Substitutions in a nanobody designed against a DUF1330 domain-containing protein

The target is a DUF1330 domain-containing protein from Marinomonas mediterranea, with the sequence: MSVFAVVELTVTDPSWMEKYSENVTPMLLKCGGRYVTATETIDLIEGSDKPQLMGIVEFPSREKAKEFYNSDEYSPYRDARLKGAKCRYLLIDVENGES

The starting nanobody, numbered sequentially along its chain, is: QVQLVESGGGLVQAGGSLRLSCAASGFGERPSFMRWYRQAPGKEREWVAAIRVASGTTYYADSVKGRFTISRDNAKNTVYLQMNSLKPEDTAVYYCNVLKLSPEFIFPFYWGQGTQVTVSA

Predicted starting complex, target first:
Amino acid sequence: MSVFAVVELTVTDPSWMEKYSENVTPMLLKCGGRYVTATETIDLIEGSDKPQLMGIVEFPSREKAKEFYNSDEYSPYRDARLKGAKCRYLLIDVENGES
Amino acid sequence: QVQLVESGGGLVQAGGSLRLSCAASGFGERPSFMRWYRQAPGKEREWVAAIRVASGTTYYADSVKGRFTISRDNAKNTVYLQMNSLKPEDTAVYYCNVLKLSPEFIFPFYWGQGTQVTVSA
């Protein structure tokens, strides 16, 4: 069963973004991840606290998603992101057999 | 083609002011962030200020807060850096930078050629 990482991001300090974008994608791919989408065009239909950016990454399993997130090589980039942005990072199950 | 053209640099005495401009073209879609960096001789390039295009939100490095102001002209796709109370330490080549969000959650970025700012004592 696939897992989506649903990421909400509001940037407070953009200085981390270049190194993040240059270095993180290979780490994610190594864990079997792929980008589903990313956008800054977001309509808040209800609720509060609209994020600036949203991204969705698909992983083959929760184990692989957590392997990426907790990896030593990702850690400095994750930490820089958390310092420079307000984030929510959710893993959700996705049923693959319905199509 | 993405192109960034900085202008407005020059020589100014300490305590003076300069206004830098960066005209951006070739994006098709608007960028996510427009930013200023600077590089002094013998030092690494450092971030100075940024503006988020969609919201107009501004961000500043601690070393320039209260002295520098970033702004944008939406009609011209141009970003400005108003530099007040200039110090000799502000002497550097100032670079414009544009950052976009791609569908792969990658932030490709583009640099200008730079404009020299020299602040004499």

All structures and effects described here are computational predictions, and none has been checked by experiment.

The first variant combines Y59L in CDR2 with F107S in CDR3 and is predicted to be damaging. In the starting binder, Y59 rests against target V11, T12 and P14, while F107 covers target M17 and S21. The variant cannot be placed reliably on the target, possibly because two aromatic surfaces disappear at once. The starting design remains the reference.

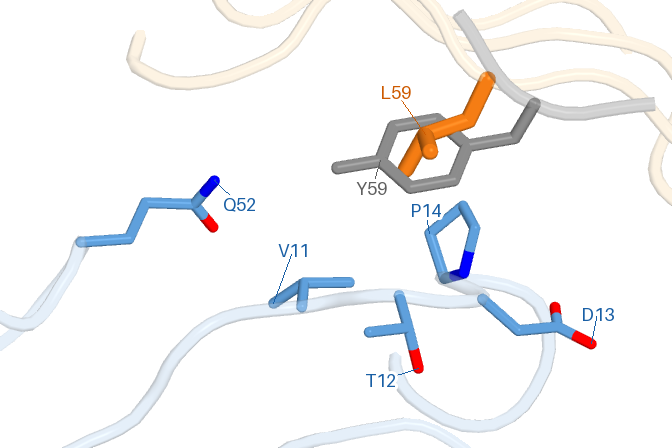
Y59L is shown near target V11, T12, P14 and Q52, with the old side chain gray, the new one orange and target residues blue. Each close-up shows one of several predicted models, with close polar atoms joined by dashes; only those that persist from model to model count as bonds in the text.

With R52F in CDR2 and F105G, I106Q and F109Y in CDR3, the modelled interface improves. Binder position 52 trades a salt bridge with target E40 for packing against target V11 and L53. Y109 adds hydrogen bonds to the target helix, at S21 and the backbone of M17 and E18. G105 gives up the phenylalanine's packing around target Y35, and Q106 finds no lasting partner. No single substitution can be credited, and all four enter the reference.

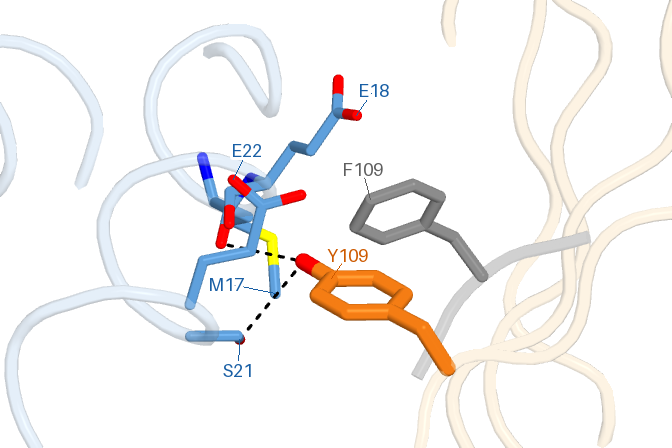
F109Y is shown with target M17, E18, S21 and E22.

The CDR3 pair S102Y and Y109F is predicted to be tolerated. Without its hydroxyl, binder residue 109 loses its hydrogen bonds but still lies against target E18 and S21, suggesting that the ring matters more. Y102, like the serine, only grazes target A38. The reference is unchanged.

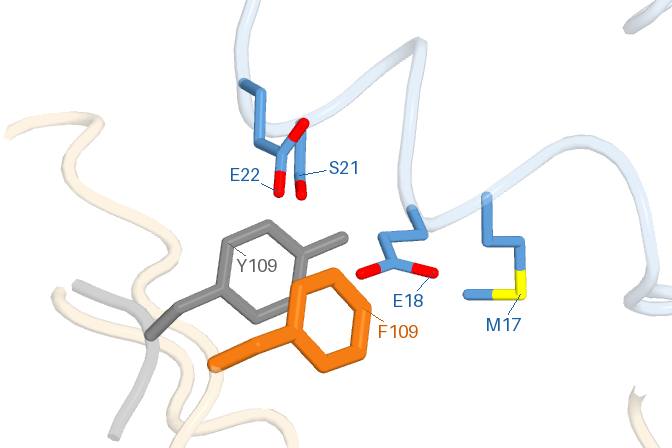
Y109F is shown with target M17, E18, S21 and E22.

A54R in CDR2 with S102T in CDR3 leaves the modelled interface about as good as before. R54 keeps the alanine's contact with target E40 and reaches far enough to hydrogen-bond to target T41, while T102 stays peripheral. The added bond brings no evident benefit, and neither substitution is retained.

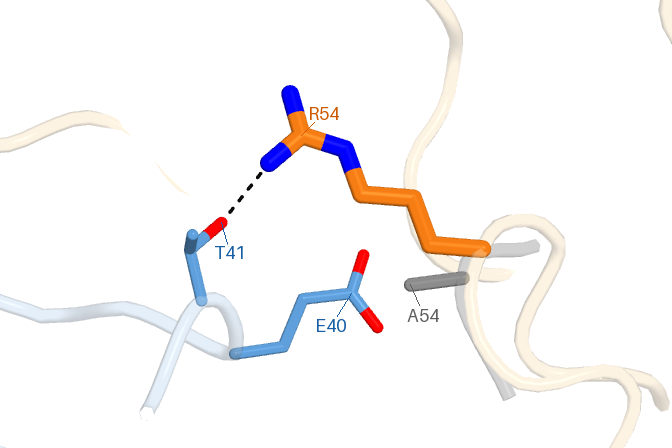
A54R is shown with target E40 and T41.

Combining S102D and P103V in CDR3 is also predicted to be neutral. D102 only brushes target A38, and V103 loses the proline's light contact with the target strand from V36 to A38. These side chains appear to contribute little, and the reference stands.

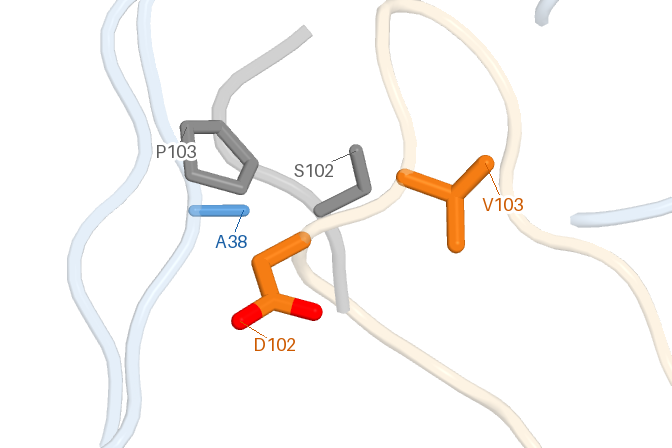
P103V and S102D are shown near target A38, with the old binder laid onto the new pose.

The modelled interface deteriorates with Y59I in CDR2 and Y109R in CDR3. In the reference, Y59 supplements its packing with hydrogen bonds to target Q52 and the V11 backbone, while Y109 lies along the target helix. No dependable binding geometry emerges for the variant, so the effects of losing the two rings cannot be separated. Both tyrosines are kept.

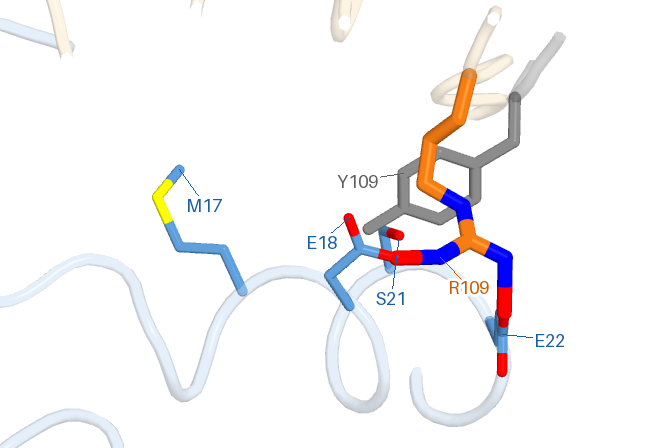
Y109R is shown with target M17, E18, S21 and E22.

A54R paired with its CDR2 neighbor S55D is predicted to be advantageous. R54 packs against target E40 and T41 and hydrogen-bonds to both, to E40 through the backbone. D55 comes just within reach of target Q52, where the serine had no steady contact, and binder S32 regains a hydrogen bond to target E40. Since A54R was neutral alongside S102T, the aspartate may help, perhaps by positioning the loop. Both substitutions join the reference.

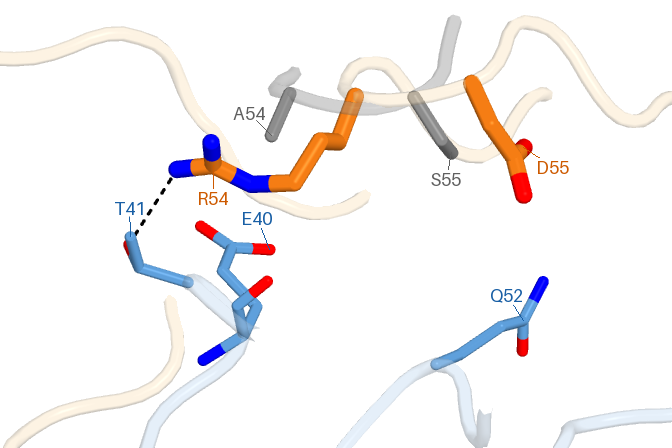
A54R and S55D are shown with target E40, T41 and Q52.

F52N in CDR2 with S102T in CDR3 makes little predicted difference. The smaller asparagine gives up packing against target E40 and L53 and scarcely reaches target Q52, while T102 stays marginal. Binder D55 gains a hydrogen bond to target Q52 as R54 loses one to target T41. The ring at binder position 52 seems dispensable here, though the reference keeps it.

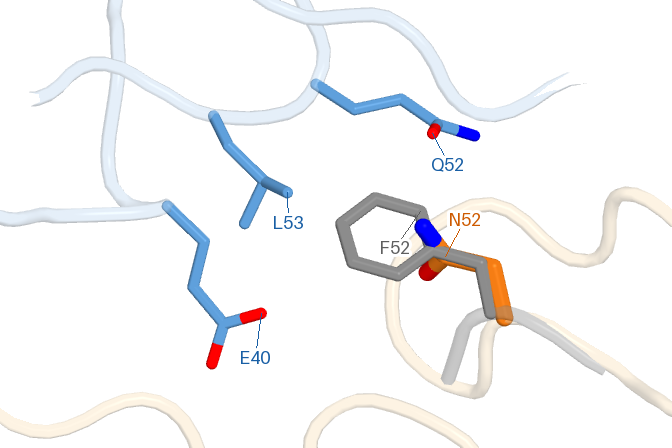
F52N is shown with target E40, Q52 and L53.

When P31I in CDR1 accompanies S102T in CDR3, the modelled interface improves. I31 makes only glancing contact with target E40, where the proline had none, and T102 skims target A38 as the serine did. These contacts do not explain the gain. S102T appeared in two neutral variants, which points tentatively to P31I, and both are carried forward.

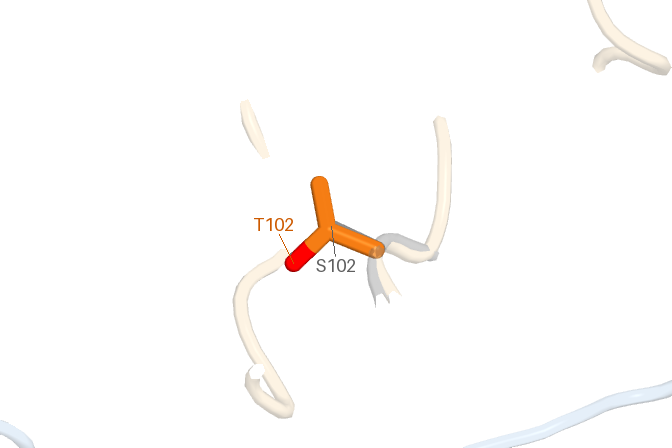
S102T is shown, with no target residue close enough to be drawn.

The CDR1 substitutions F33S and R35Y are predicted to be severely damaging. F33 covers a hydrophobic patch formed by target V11, P14 and M17, which serine no longer engages. R35 forms a salt bridge with target E18 and a hydrogen bond to the target P14 backbone, whereas tyrosine merely leans on P14. Binder Y37 also loses its bond to target E18. Removing nonpolar cover and charge pairing together probably explains the large decline, and the variant is discarded.

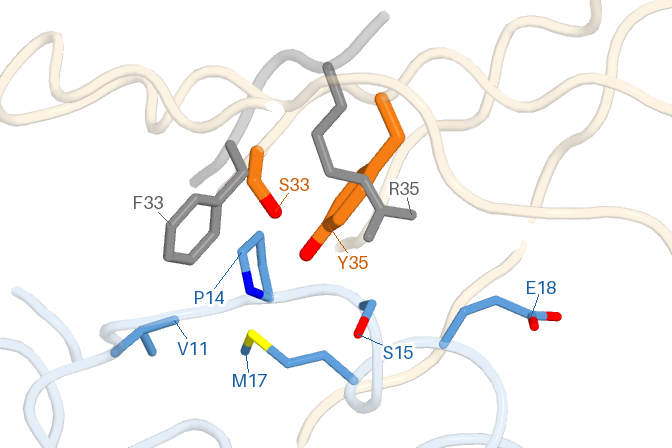
R35Y and F33S are shown with target V11, P14, S15, M17 and E18.

A variant carrying E29G in CDR1 and G105F, Q106G and Y109K in CDR3 is predicted to be damaging. F105 adds packing against target Y20, Y35 and A38, and K109 replaces the tyrosine's hydrogen bond to target E22 with salt bridges to E18 and E22. Binder position 29 stays out of contact and 106 stays marginal. The new contacts do not account for the decline, which may reflect the lost ring at 109 or an altered CDR3 shape. The reference is retained.

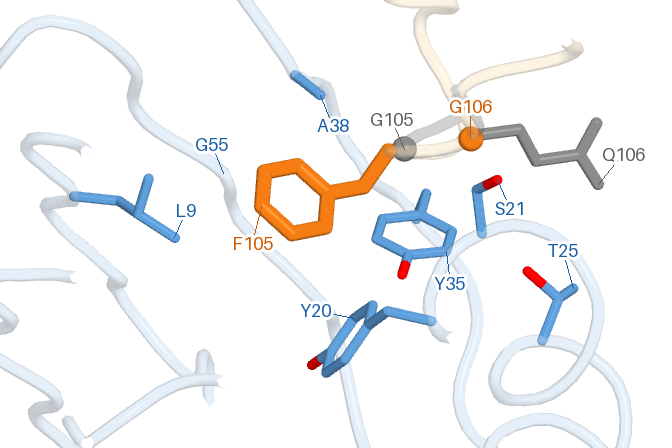
G105F and Q106G are shown with target residues including Y20, S21, T25, Y35 and A38.

G28T in CDR1 with K100Q in CDR3 is predicted to be advantageous. Neither position steadily touches the target before or after, although binder framework residue W47 gains packing against target D13. The benefit may be indirect, through loop conformation, and this variant becomes the reference.

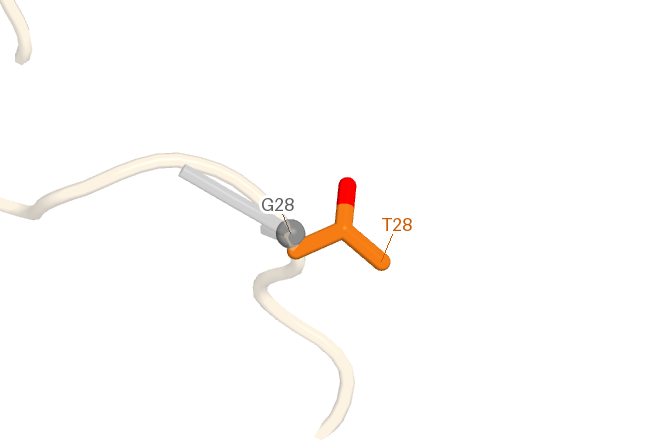
G28T is shown, with no target residue near enough to appear.

With S32I in CDR1, R54P in CDR2, and L99F and G105S in CDR3, the modelled interface deteriorates. I32 and P54 still touch target E40, but their side chains cannot donate the hydrogen bonds that serine and arginine made there. F99 extends from target M17 to S21, and S105 bonds to the target A38 backbone. These additions apparently fail to offset the polar contacts lost at the target's E40 loop, and none is adopted.

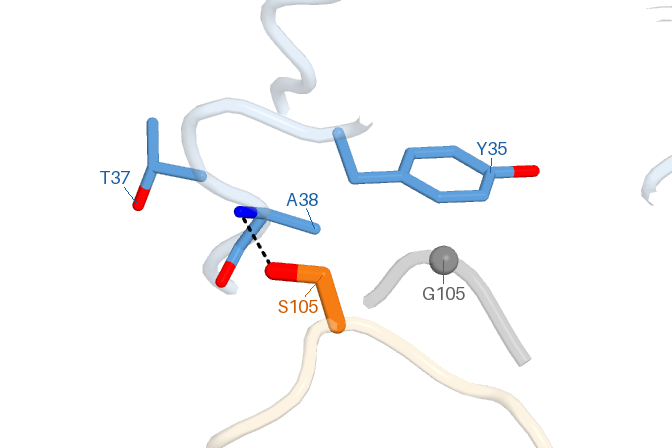
G105S is shown with target Y35, T37 and A38.

D55L in CDR2 together with Y109N in CDR3 has a damaging predicted effect. L55 loses the aspartate's faint contact with target Q52, and N109 only skims the target helix that the tyrosine packed against. Binder R35 also loses its salt bridge to target E18, which pairs with framework R45 instead. Asparagine may be too small to replace the ring, and the reference stays.

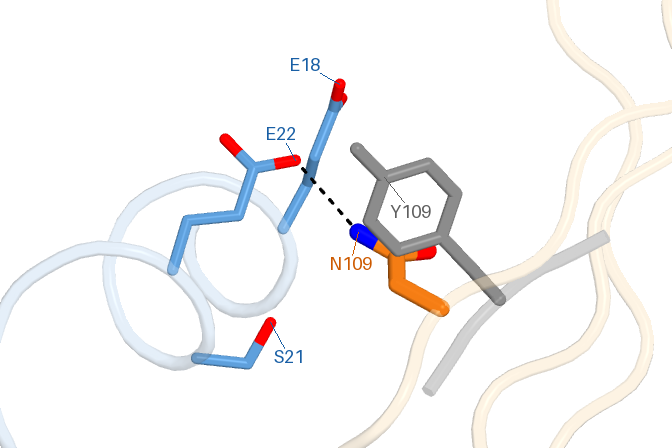
Y109N is shown with target E18, S21 and E22.

The modelled interface deteriorates sharply with L101I and G105A, both in CDR3. L101 lies on the target strand at A38 and T39, whereas isoleucine contacts target L53 instead. A105 packs against target Y35, which glycine only grazed. The size of the loss from such conservative changes suggests that the loop depends on leucine's shape, glycine's backbone freedom, or both. Neither substitution is kept.

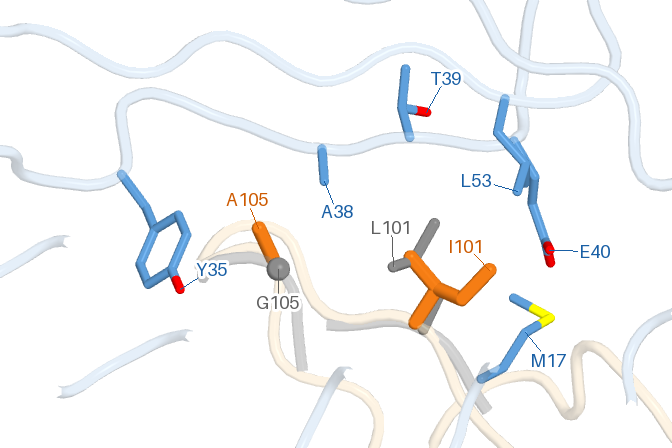
L101I and G105A are shown with target M17, Y35, A38, T39, E40 and L53.

I31R in CDR1 with Y59F in CDR2 is predicted to be damaging. F59 preserves the packing on target V11, T12 and P14 but loses the hydrogen bonds to target Q52 and the V11 backbone. R31 loses the isoleucine's slight contact with target E40. The missing hydroxyl is a plausible cause, although position 31 may contribute, and the reference is unchanged.

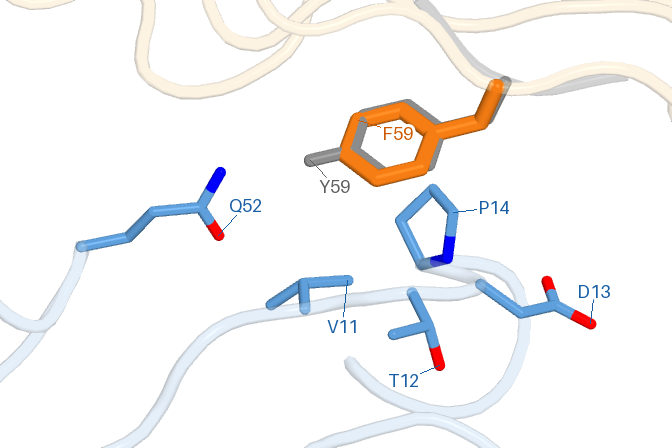
Y59F is shown with target V11, T12, D13, P14 and Q52.

For the CDR3 pair L101R and Y109G, the predicted damage is large. R101 keeps the leucine's contacts and adds a salt bridge to target E40 and a hydrogen bond to the target A38 backbone. G109, however, all but abandons the target helix, and binder Y37 and Q106 lose hydrogen bonds to target E18 and T25, respectively. The lost helix contacts may outweigh the new charge pair, and the variant is set aside.

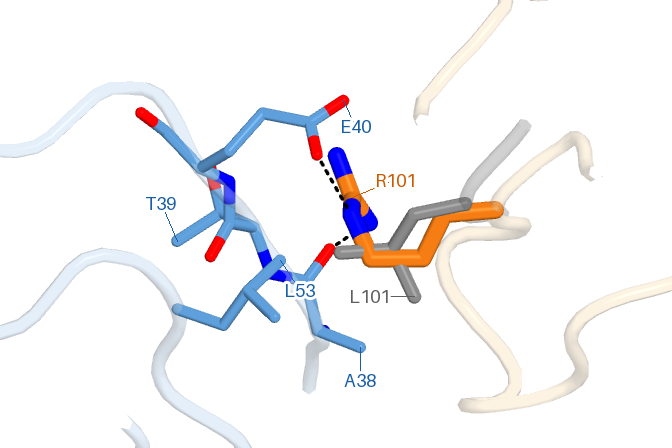
L101R is shown with target A38, T39, E40 and L53.

R54I in CDR2 with G105F in CDR3 makes the modelled interface deteriorate. I54 still touches target E40 but loses the arginine's backbone hydrogen bond there and its contact with target T41. F105 packs against target L9, Y20, Y35 and A38, far more extensively than glycine, yet this does not rescue the pair. The reference is retained.

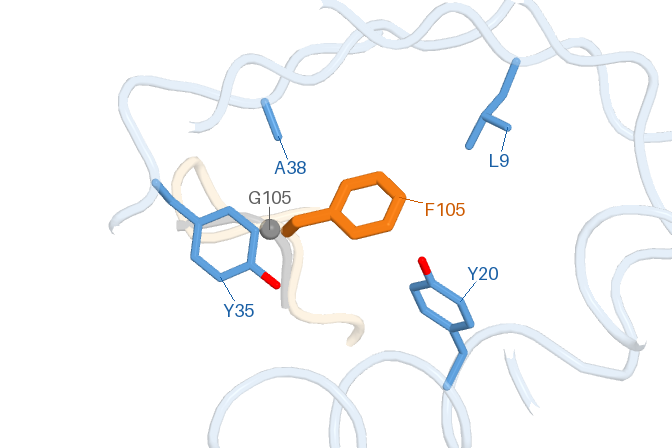
G105F is shown with target L9, Y20, Y35 and A38.

The best design overall carries G28T, P31I, R52F, A54R, S55D, K100Q, S102T, F105G, I106Q and F109Y. It is predicted to be far better than the starting nanobody, with moderate confidence in the modelled interface. Its sequence is: QVQLVESGGGLVQAGGSLRLSCAASGFTERISFMRWYRQAPGKEREWVAAIFVRDGTTYYADSVKGRFTISRDNAKNTVYLQMNSLKPEDTAVYYCNVLQLTPEGQFPYYWGQGTQVTVSA

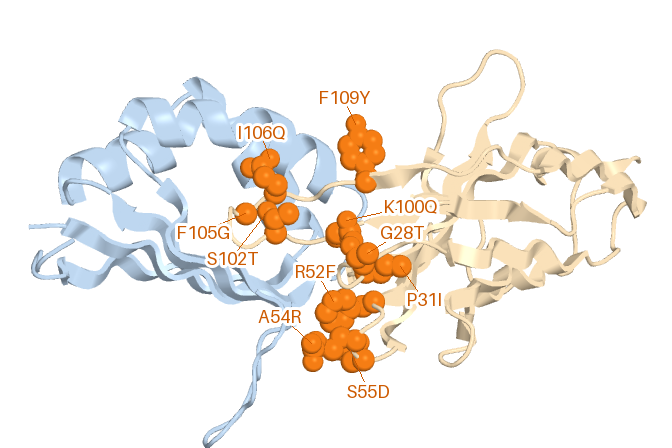
The final complex is shown with the target pale blue, the binder pale orange and side chains that differ from the start as orange spheres.

The predictions favor a binder that covers the target patch at V11, P14 and M17 with aromatic side chains, here F33 and Y59, the latter also hydrogen-bonding through its hydroxyl. Along the target helix they favor R35 and Y37 as partners for target E18, with F107 and a ring at binder position 109, either tyrosine or phenylalanine. The target loop at E40 and T41 suits hydrogen-bond donors such as S32 and R54, and the adjoining strand suits L101, with glycine at binder position 105. Binder positions 52, 102 and 103 appear more permissive.

The predictions argue against removing the rings at binder positions 33, 59, 107 and 109, putting nonpolar residues at 32 or 54, or adding a side chain at 105. New salt bridges to the target's glutamates do not rescue variants that lose aromatic packing. Because every variant combines substitutions, these preferences for individual positions remain inferences.